# A nanobody against ribosomal protein bL21

The target is large ribosomal subunit protein bL21 from the FCB group: MYAIVEIAGQQFKVEKDQNLFVHRLNAHNEGESLSFDKVLLVDNGGNVKVGTPTVEGAKVTATVLEHLKGDKVIVFKKKRRKGYQKQNGHRQQFTKIKIDGITA

The starting nanobody, numbered sequentially rather than by an antibody scheme: QVQLQESGGGLVQAGGSLRLSCAVSGIDGSIELEYWYRQAPGKQRELVAIIFASGLPIYADSAKGRFTISRDNTKNTVYLQMDNLKPEDTAVYYCNALIGVIVYWGQGTQVTVSS

Co-folded model of the target and the binder:
Amino acid sequence: MYAIVEIAGQQFKVEKDQNLFVHRLNAHNEGESLSFDKVLLVDNGGNVKVGTPTVEGAKVTATVLEHLKGDKVIVFKKKRRKGYQKQNGHRQQFTKIKIDGITA
Amino acid sequence: QVQLQESGGGLVQAGGSLRLSCAVSGIDGSIELEYWYRQAPGKQRELVAIIFASGLPIYADSAKGRFTISRDNTKNTVYLQMDNLKPEDTAVYYCNALIGVIVYWGQGTQVTVSS
């Protein structure tokens, strides 16, 4: 059984007990239980429910595991006719969540 | 890395047809399913059609009988054939692809149906 759910503006395939990295959920603390209602599709062993735009009554429950920053992004910048490098450090912010279950 | 490119939108008169294409590149894996959304100005986005890797299609009620989703696996391209177009079909159409656990989307293609 899996669902397609929208979390923090991005859509994911989710299954029970899966760990998932999503865009930082700033309003929620580590250990907090969450419920996501923007469920677009639920597939239960070939029995597919499709949302219009969401599947009514469907939820995905999850637990916030940790907030973290991703890998550094190094940006190289070249001026035309002269070469030099400029490094800008940037880390994307993520939240790791565990999918506790899918209610459909 | 993964990129979706929609094409085939444009201006068409009511009763006409368009074929949208969505080419997927940069894949490290297989596409499990693909789908089309559309969004008209000031309206909520609406699911139009889904196609699974098996080739099984699912259509929203607004699309049944008029639209056909299909896939060419050799080109990693999904098509949406839209027939008997109506002014209410005017929207930006977005292609979406599930690859691994992430759904990727494109920039959208404008479809405008004049009366």

Every structure and binding outcome here is a prediction, with no affinity measurement behind it.

## The CDRs against the target's strands

What does F52->L do to the predicted strength of the complex? It weakens it greatly. In the starting design, F52 of the binder's CDR2 packs against target V48, but the leucine variant cannot be placed reliably. Leucine is also hydrophobic, so the ring's broad, flat surface may be what matters.

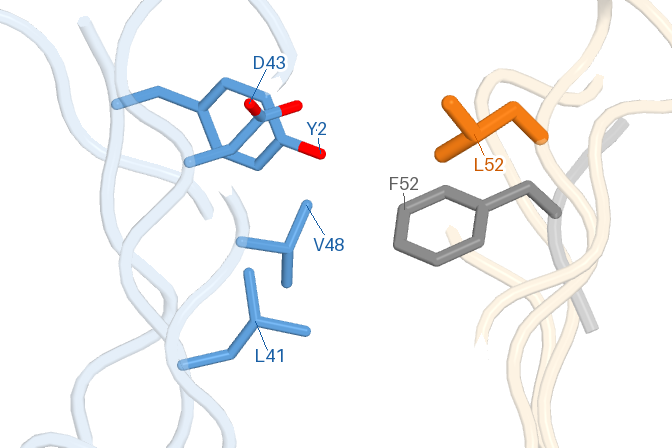
F52->L near target Y2, L41 and V48, with the old side chain gray, the new one orange and target residues blue. In every panel, a dashed line is a polar contact in that particular model; the text counts only contacts that most of the models share.

What is the expected binding outcome of L33->I + L98->I? Probably much diminished binding. The binder's L33, in CDR1, rests on target I4, and its L98, in CDR3, on target K13. With two isoleucines, no dependable arrangement emerges. Branching closer to the backbone may spoil the fit at either site.

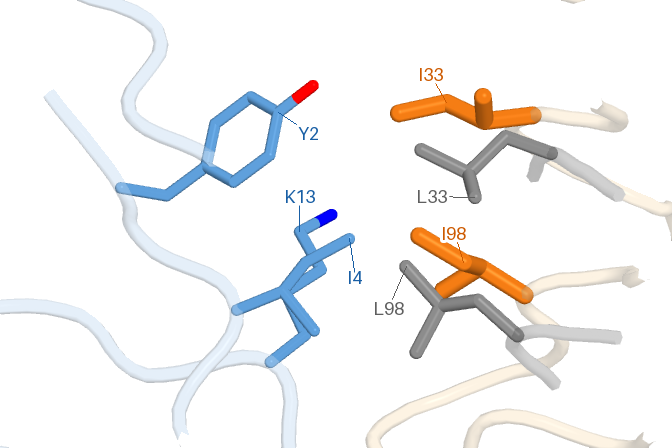
L33->I + L98->I with target Y2, I4 and K13.

Is L33->Q + L98->P a predicted improvement over the running best, still the starting design? No, it is a large step backward, and the binding mode becomes uncertain. Glutamine would put a polar group against target I4, while proline would shorten the side chain facing target K13 and constrain CDR3. Either could be responsible.

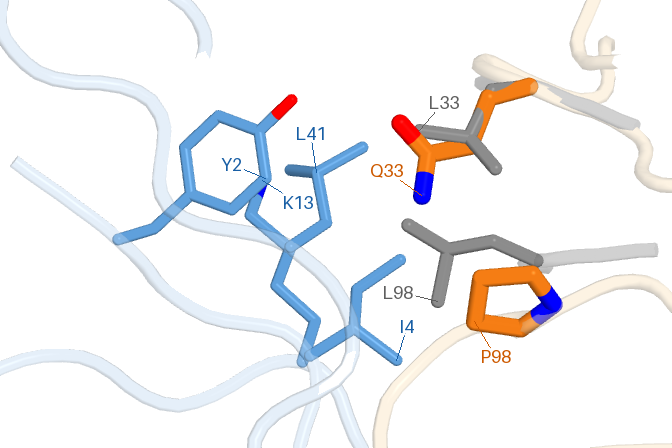
L33->Q + L98->P laid onto the earlier design's pose, with target I4 and K13.

What does L98->A + V103->M do to the modelled complex? It weakens it sharply, leaving no trustworthy pose. Alanine removes most of the side chain that meets target K13. The binder's V103, in CDR3, both packs on target Q11 and hydrogen-bonds to it backbone to backbone, a pairing that flexible methionine may support less well.

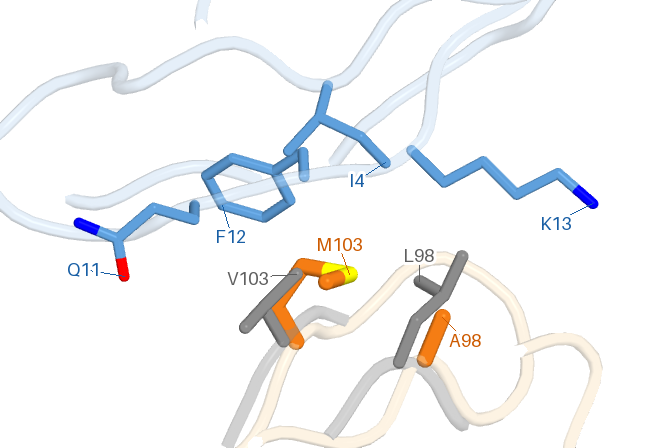
L98->A + V103->M with target Q11, F12 and K13.

What binding outcome is expected from V103->H alone? Probably far poorer binding, again without a settled pose. Valine favors an extended backbone, which suits pairing with the target strand at Q11. A bulkier, polar ring may disturb that arrangement.

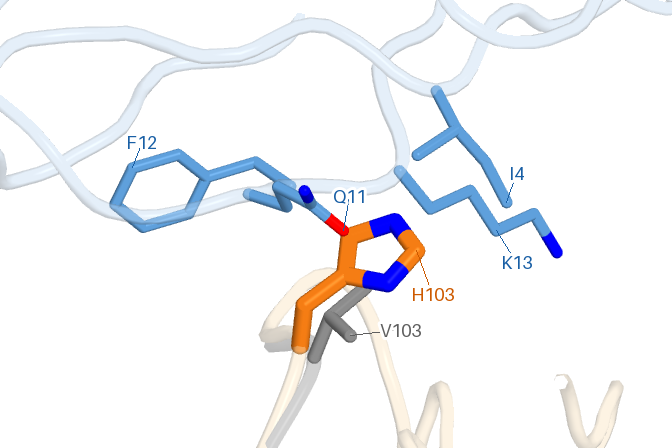
V103->H laid onto the earlier design's pose, with target I4, Q11 and F12.

## The surfaces around target V48, K13 and Q11

Is F52->W + P57->I predicted to improve on the running best? Yes, by a wide margin, and both changes carry forward. The binder's W52 keeps the contact with target V48, reaches L41 and hydrogen-bonds to Y2, although its framework W105 loses its packing on target Q10. Binder position 57 has no steady contact before or after. Tryptophan's larger ring and its NH are a plausible explanation, but replacing proline could also help CDR2 settle.

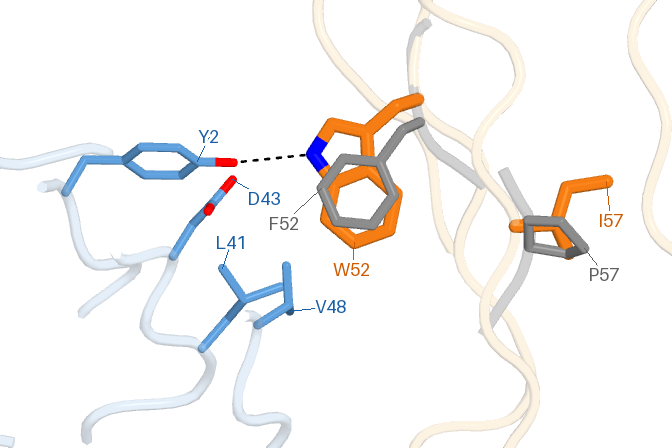
F52->W + P57->I with target Y2, L41 and V48.

What does E32->V + V101->D do to predicted binding strength? It lowers it greatly, and the nanobody has no reliable placement. In the running best, E32 of CDR1 packs on target K13 and forms a salt bridge with it, which valine cannot do. The binder's V101 pairs backbones with K13 and touches target L20, a hydrophobic neighbor that may suit aspartate poorly.

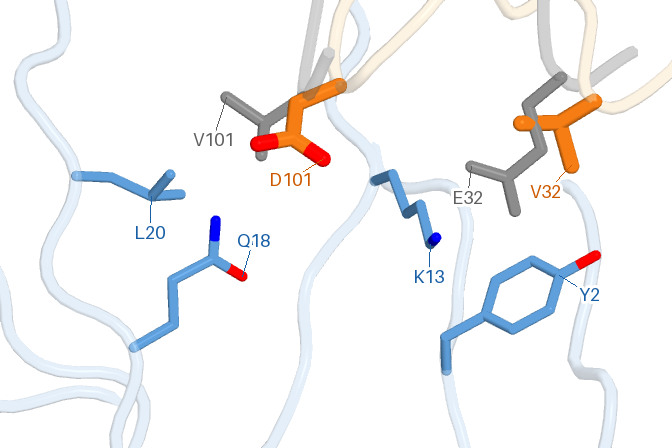
E32->V + V101->D with target K13, Q18 and L20.

What is the expected outcome of V101->N + I102->V? Probably diminished binding. In CDR3, N101 keeps the backbone bond to target K13 but loses the packing on L20. The smaller V102 still meets target F12, and the binder's W105 regains target Q10. Reduced hydrophobic coverage may explain the decline, though the two changes cannot be separated.

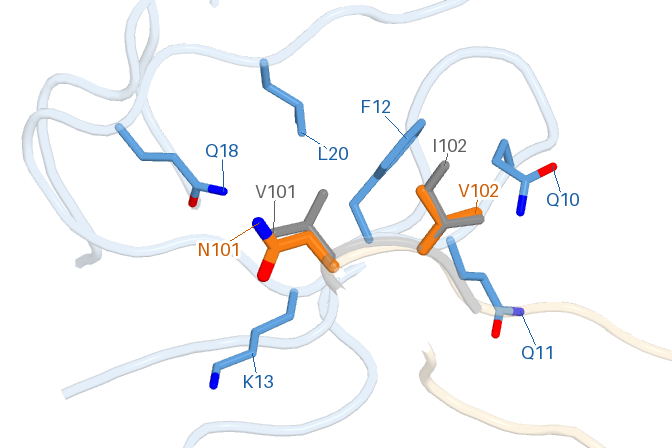
V101->N + I102->V with target F12, K13 and L20.

Is W52->I modelled as an improvement over the running best? No, it is a major step backward, with no credible pose. Isoleucine lacks the NH to bond with target Y2 and the breadth to span L41 and V48. Together with the leucine result, this suggests that binder position 52 needs an aromatic ring.

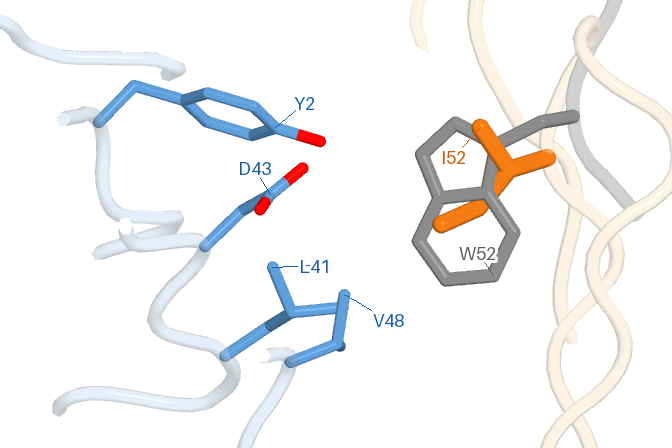
W52->I with target Y2, L41 and V48.

What does Y35->H do to the computed strength of the complex? It weakens it severely. The binder's Y35, in CDR1, hydrogen-bonds to target Q11, whereas the histidine variant's position is left unresolved. A compact polar ring may fit poorly so near the hydrophobic target I4, but the contacts do not establish a cause.

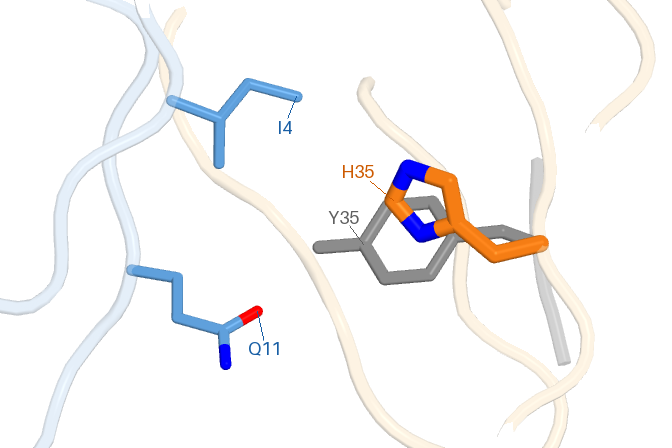
Y35->H with target I4 and Q11.

## The CDR2 and CDR3 loops

What is the expected binding outcome of L56->K? Probably improved binding, so this variant becomes the running best. The binder's L56, in CDR2, makes no lasting contact, while K56 hydrogen-bonds to the backbone of G46 in a target loop. Lysine's reach and terminal amino group seem to turn an idle position into a useful one.

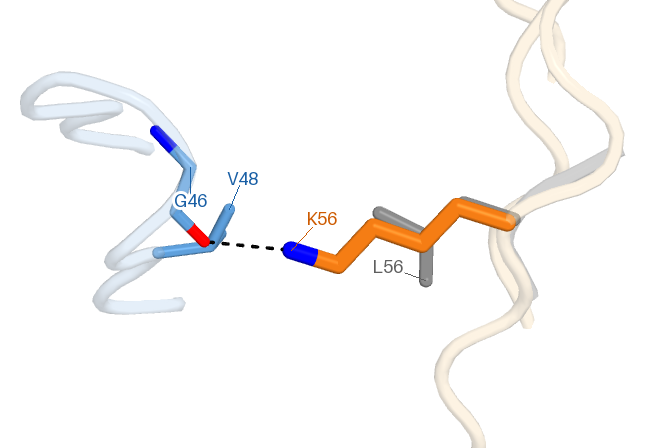
L56->K with target G46 and V48.

Is S54->D predicted to improve on the running best? No, it is on par, and serine stays. Neither side chain at this CDR2 position holds a contact with the target, so the added charge presumably has little to act on.

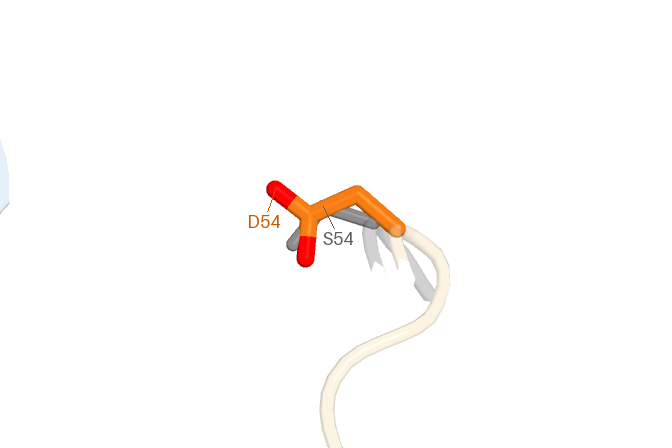
S54->D, with no target residue close enough to be drawn.

What does L98->A + G100->D do to the predicted complex? It weakens it substantially. The binder's A98 only grazes target K13, where leucine packs against it. Nearby in CDR3, D100 is as marginal a contact as glycine and forms no salt bridge. The binder's V103 picks up target I4 and F12, but its L33 loses I4 and its W52 loses L41, suggesting a shift across the interface.

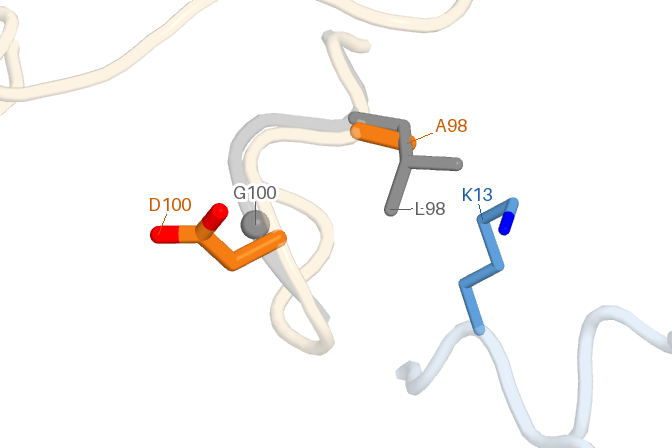
L98->A + G100->D with target K13.

What binding outcome is expected from A53->P + G100->E? Probably reduced binding. Binder position 53, in CDR2, stays out of steady contact, and E100, like glycine, only brushes target K13. The binder's E32 also loses its packing on K13. Proline might strain the loop beside W52, but the pair leaves the cause open.

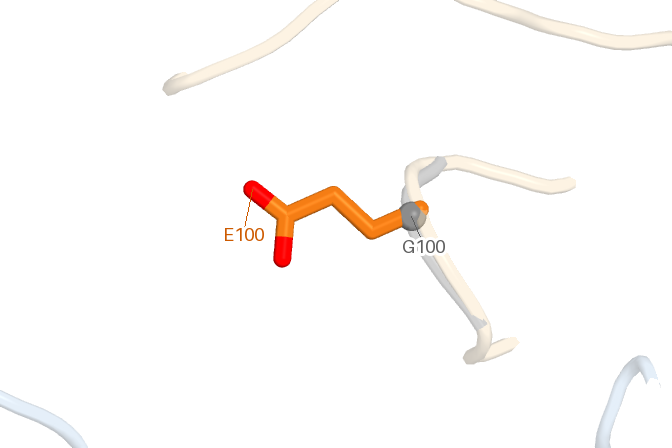
G100->E, with no target residue close enough to be drawn.

Is V101->Y a predicted improvement over the running best? No, it is about level, and valine is retained. Both residues make the backbone hydrogen bond to target K13. Because that bond uses no side-chain atoms, it can evidently accommodate a large ring at this binder position.

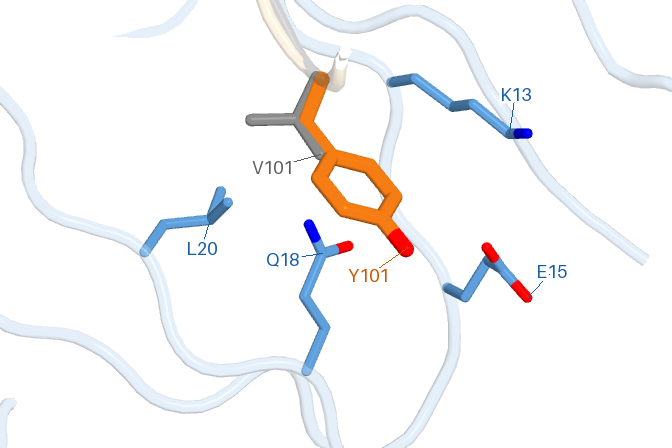
V101->Y with target K13, Q18 and L20.

What does I58->F do to modelled binding strength? Nothing notable, so isoleucine remains. The binder's I58, in CDR2, covers target V48 and V50. Phenylalanine keeps only V50, while the binder's framework Y37 gains a contact with target L40. The loss and gain may roughly cancel.

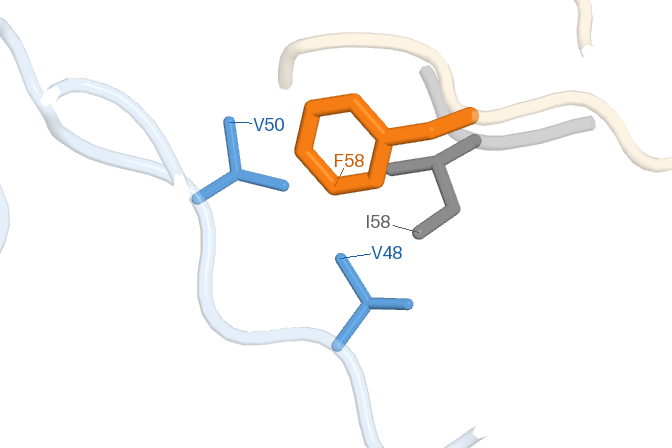
I58->F with target V48 and V50.

## Around target I4 and Q11

What is the expected binding outcome of Y35->M + G100->E? Probably improved binding, and both changes join the running best. The binder's M35 gives up tyrosine's hydrogen bond to target Q11 and lightly touches I4, while its W105 now bonds to Q11 instead. E100 still only skims target K13, and the salt bridge from binder R45 to target E6 disappears. Methionine may leave room for W105, but neither change can take sole credit, and E100 also appears in the earlier, poorer pairing with proline.

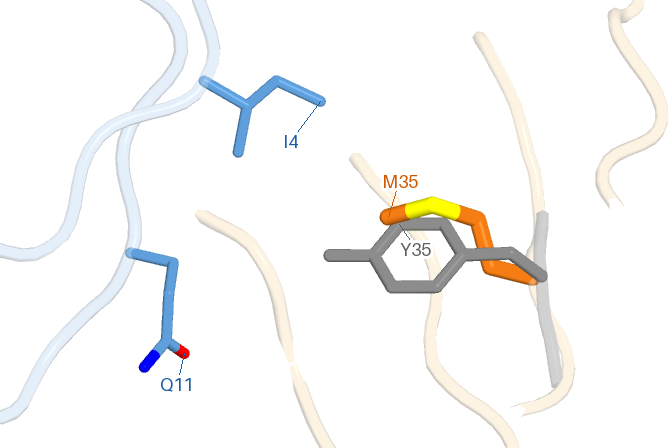
Y35->M with target I4 and Q11.

Is L33->V + I50->V predicted to improve on the running best? No, it is a step backward. The binder's V33 loses the packing on target I4 and only brushes Y2. In CDR2, the shortened residue 50 scarcely reaches the target's own V50. Each change removes a carbon, probably loosening the hydrophobic fit.

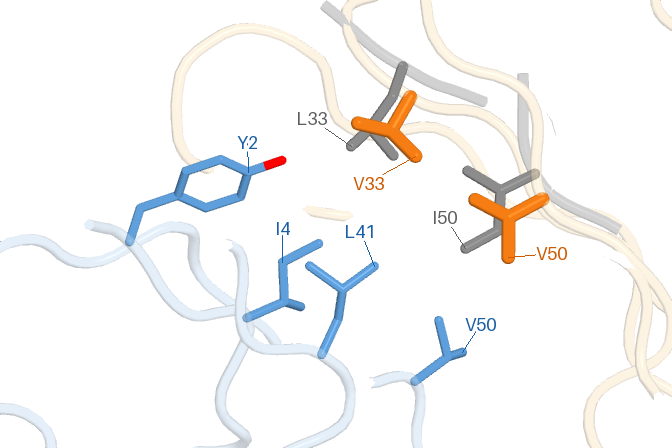
L33->V + I50->V with target Y2, I4 and V50.

What does L98->R + V103->S do to the predicted strength of the complex? It weakens it greatly, with no dependable pose. Arginine would bring a positive charge beside target K13, where leucine can pack on the lysine's hydrocarbon stem. Serine would offer target Q11 less surface than valine does. Either change could undermine the hold of CDR3.

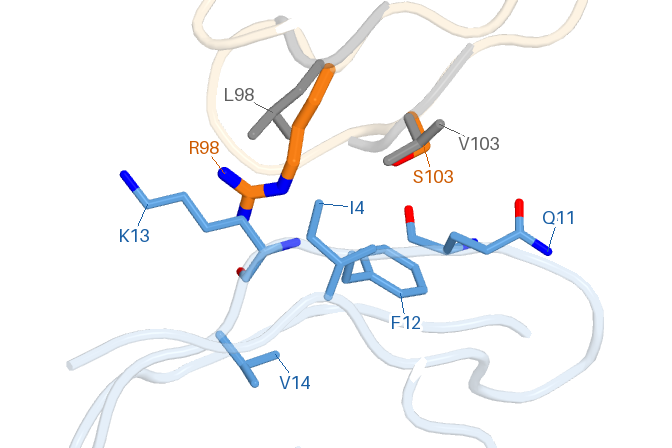
L98->R + V103->S laid onto the earlier design's pose, with target Q11, F12 and K13.

## The whole interface

The best design overall carries Y35->M + F52->W + L56->K + P57->I + G100->E. It is predicted to bind far better than the starting nanobody, with a confidently modelled interface.

Its sequence is: QVQLQESGGGLVQAGGSLRLSCAVSGIDGSIELEMWYRQAPGKQRELVAIIWASGKIIYADSAKGRFTISRDNTKNTVYLQMDNLKPEDTAVYYCNALIEVIVYWGQGTQVTVSS

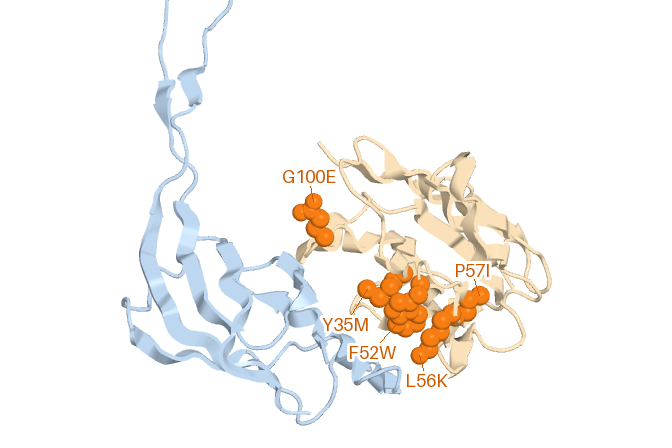
The final complex, with the target pale blue, the binder pale orange and side chains that differ from the start as orange spheres.

On the target surface formed by Y2, L41 and V48, the predictions favor a large aromatic at binder position 52, with tryptophan in the best design, and reject leucine and isoleucine. They also favor lysine at 56 to reach the backbone of target G46. Binder L33 covers target I4, L47 and I50 cover target V50, and I58 covers target V48. Shortening 33 and 50 together is unfavorable.

Along the target strand from Q11 to K13, the predictions favor backbone pairing through binder positions 101 and 103, with I102 on target F12 and W105 bonding to Q11. Position 101 accepts valine or tyrosine, while 103 does best as valine and poorly as histidine. Target K13 is met by an acid at binder position 32 and a leucine at 98. Every variant replacing either fares much worse, though always alongside a second change.

At binder position 35, the predictions favor methionine, tested only together with E100, and disfavor histidine. Aspartate at 54 and phenylalanine at 58 make little difference. The main things to avoid are losing the ring at 52, trimming the hydrophobic contacts and disturbing the CDR3 residues that lie along the target's strand.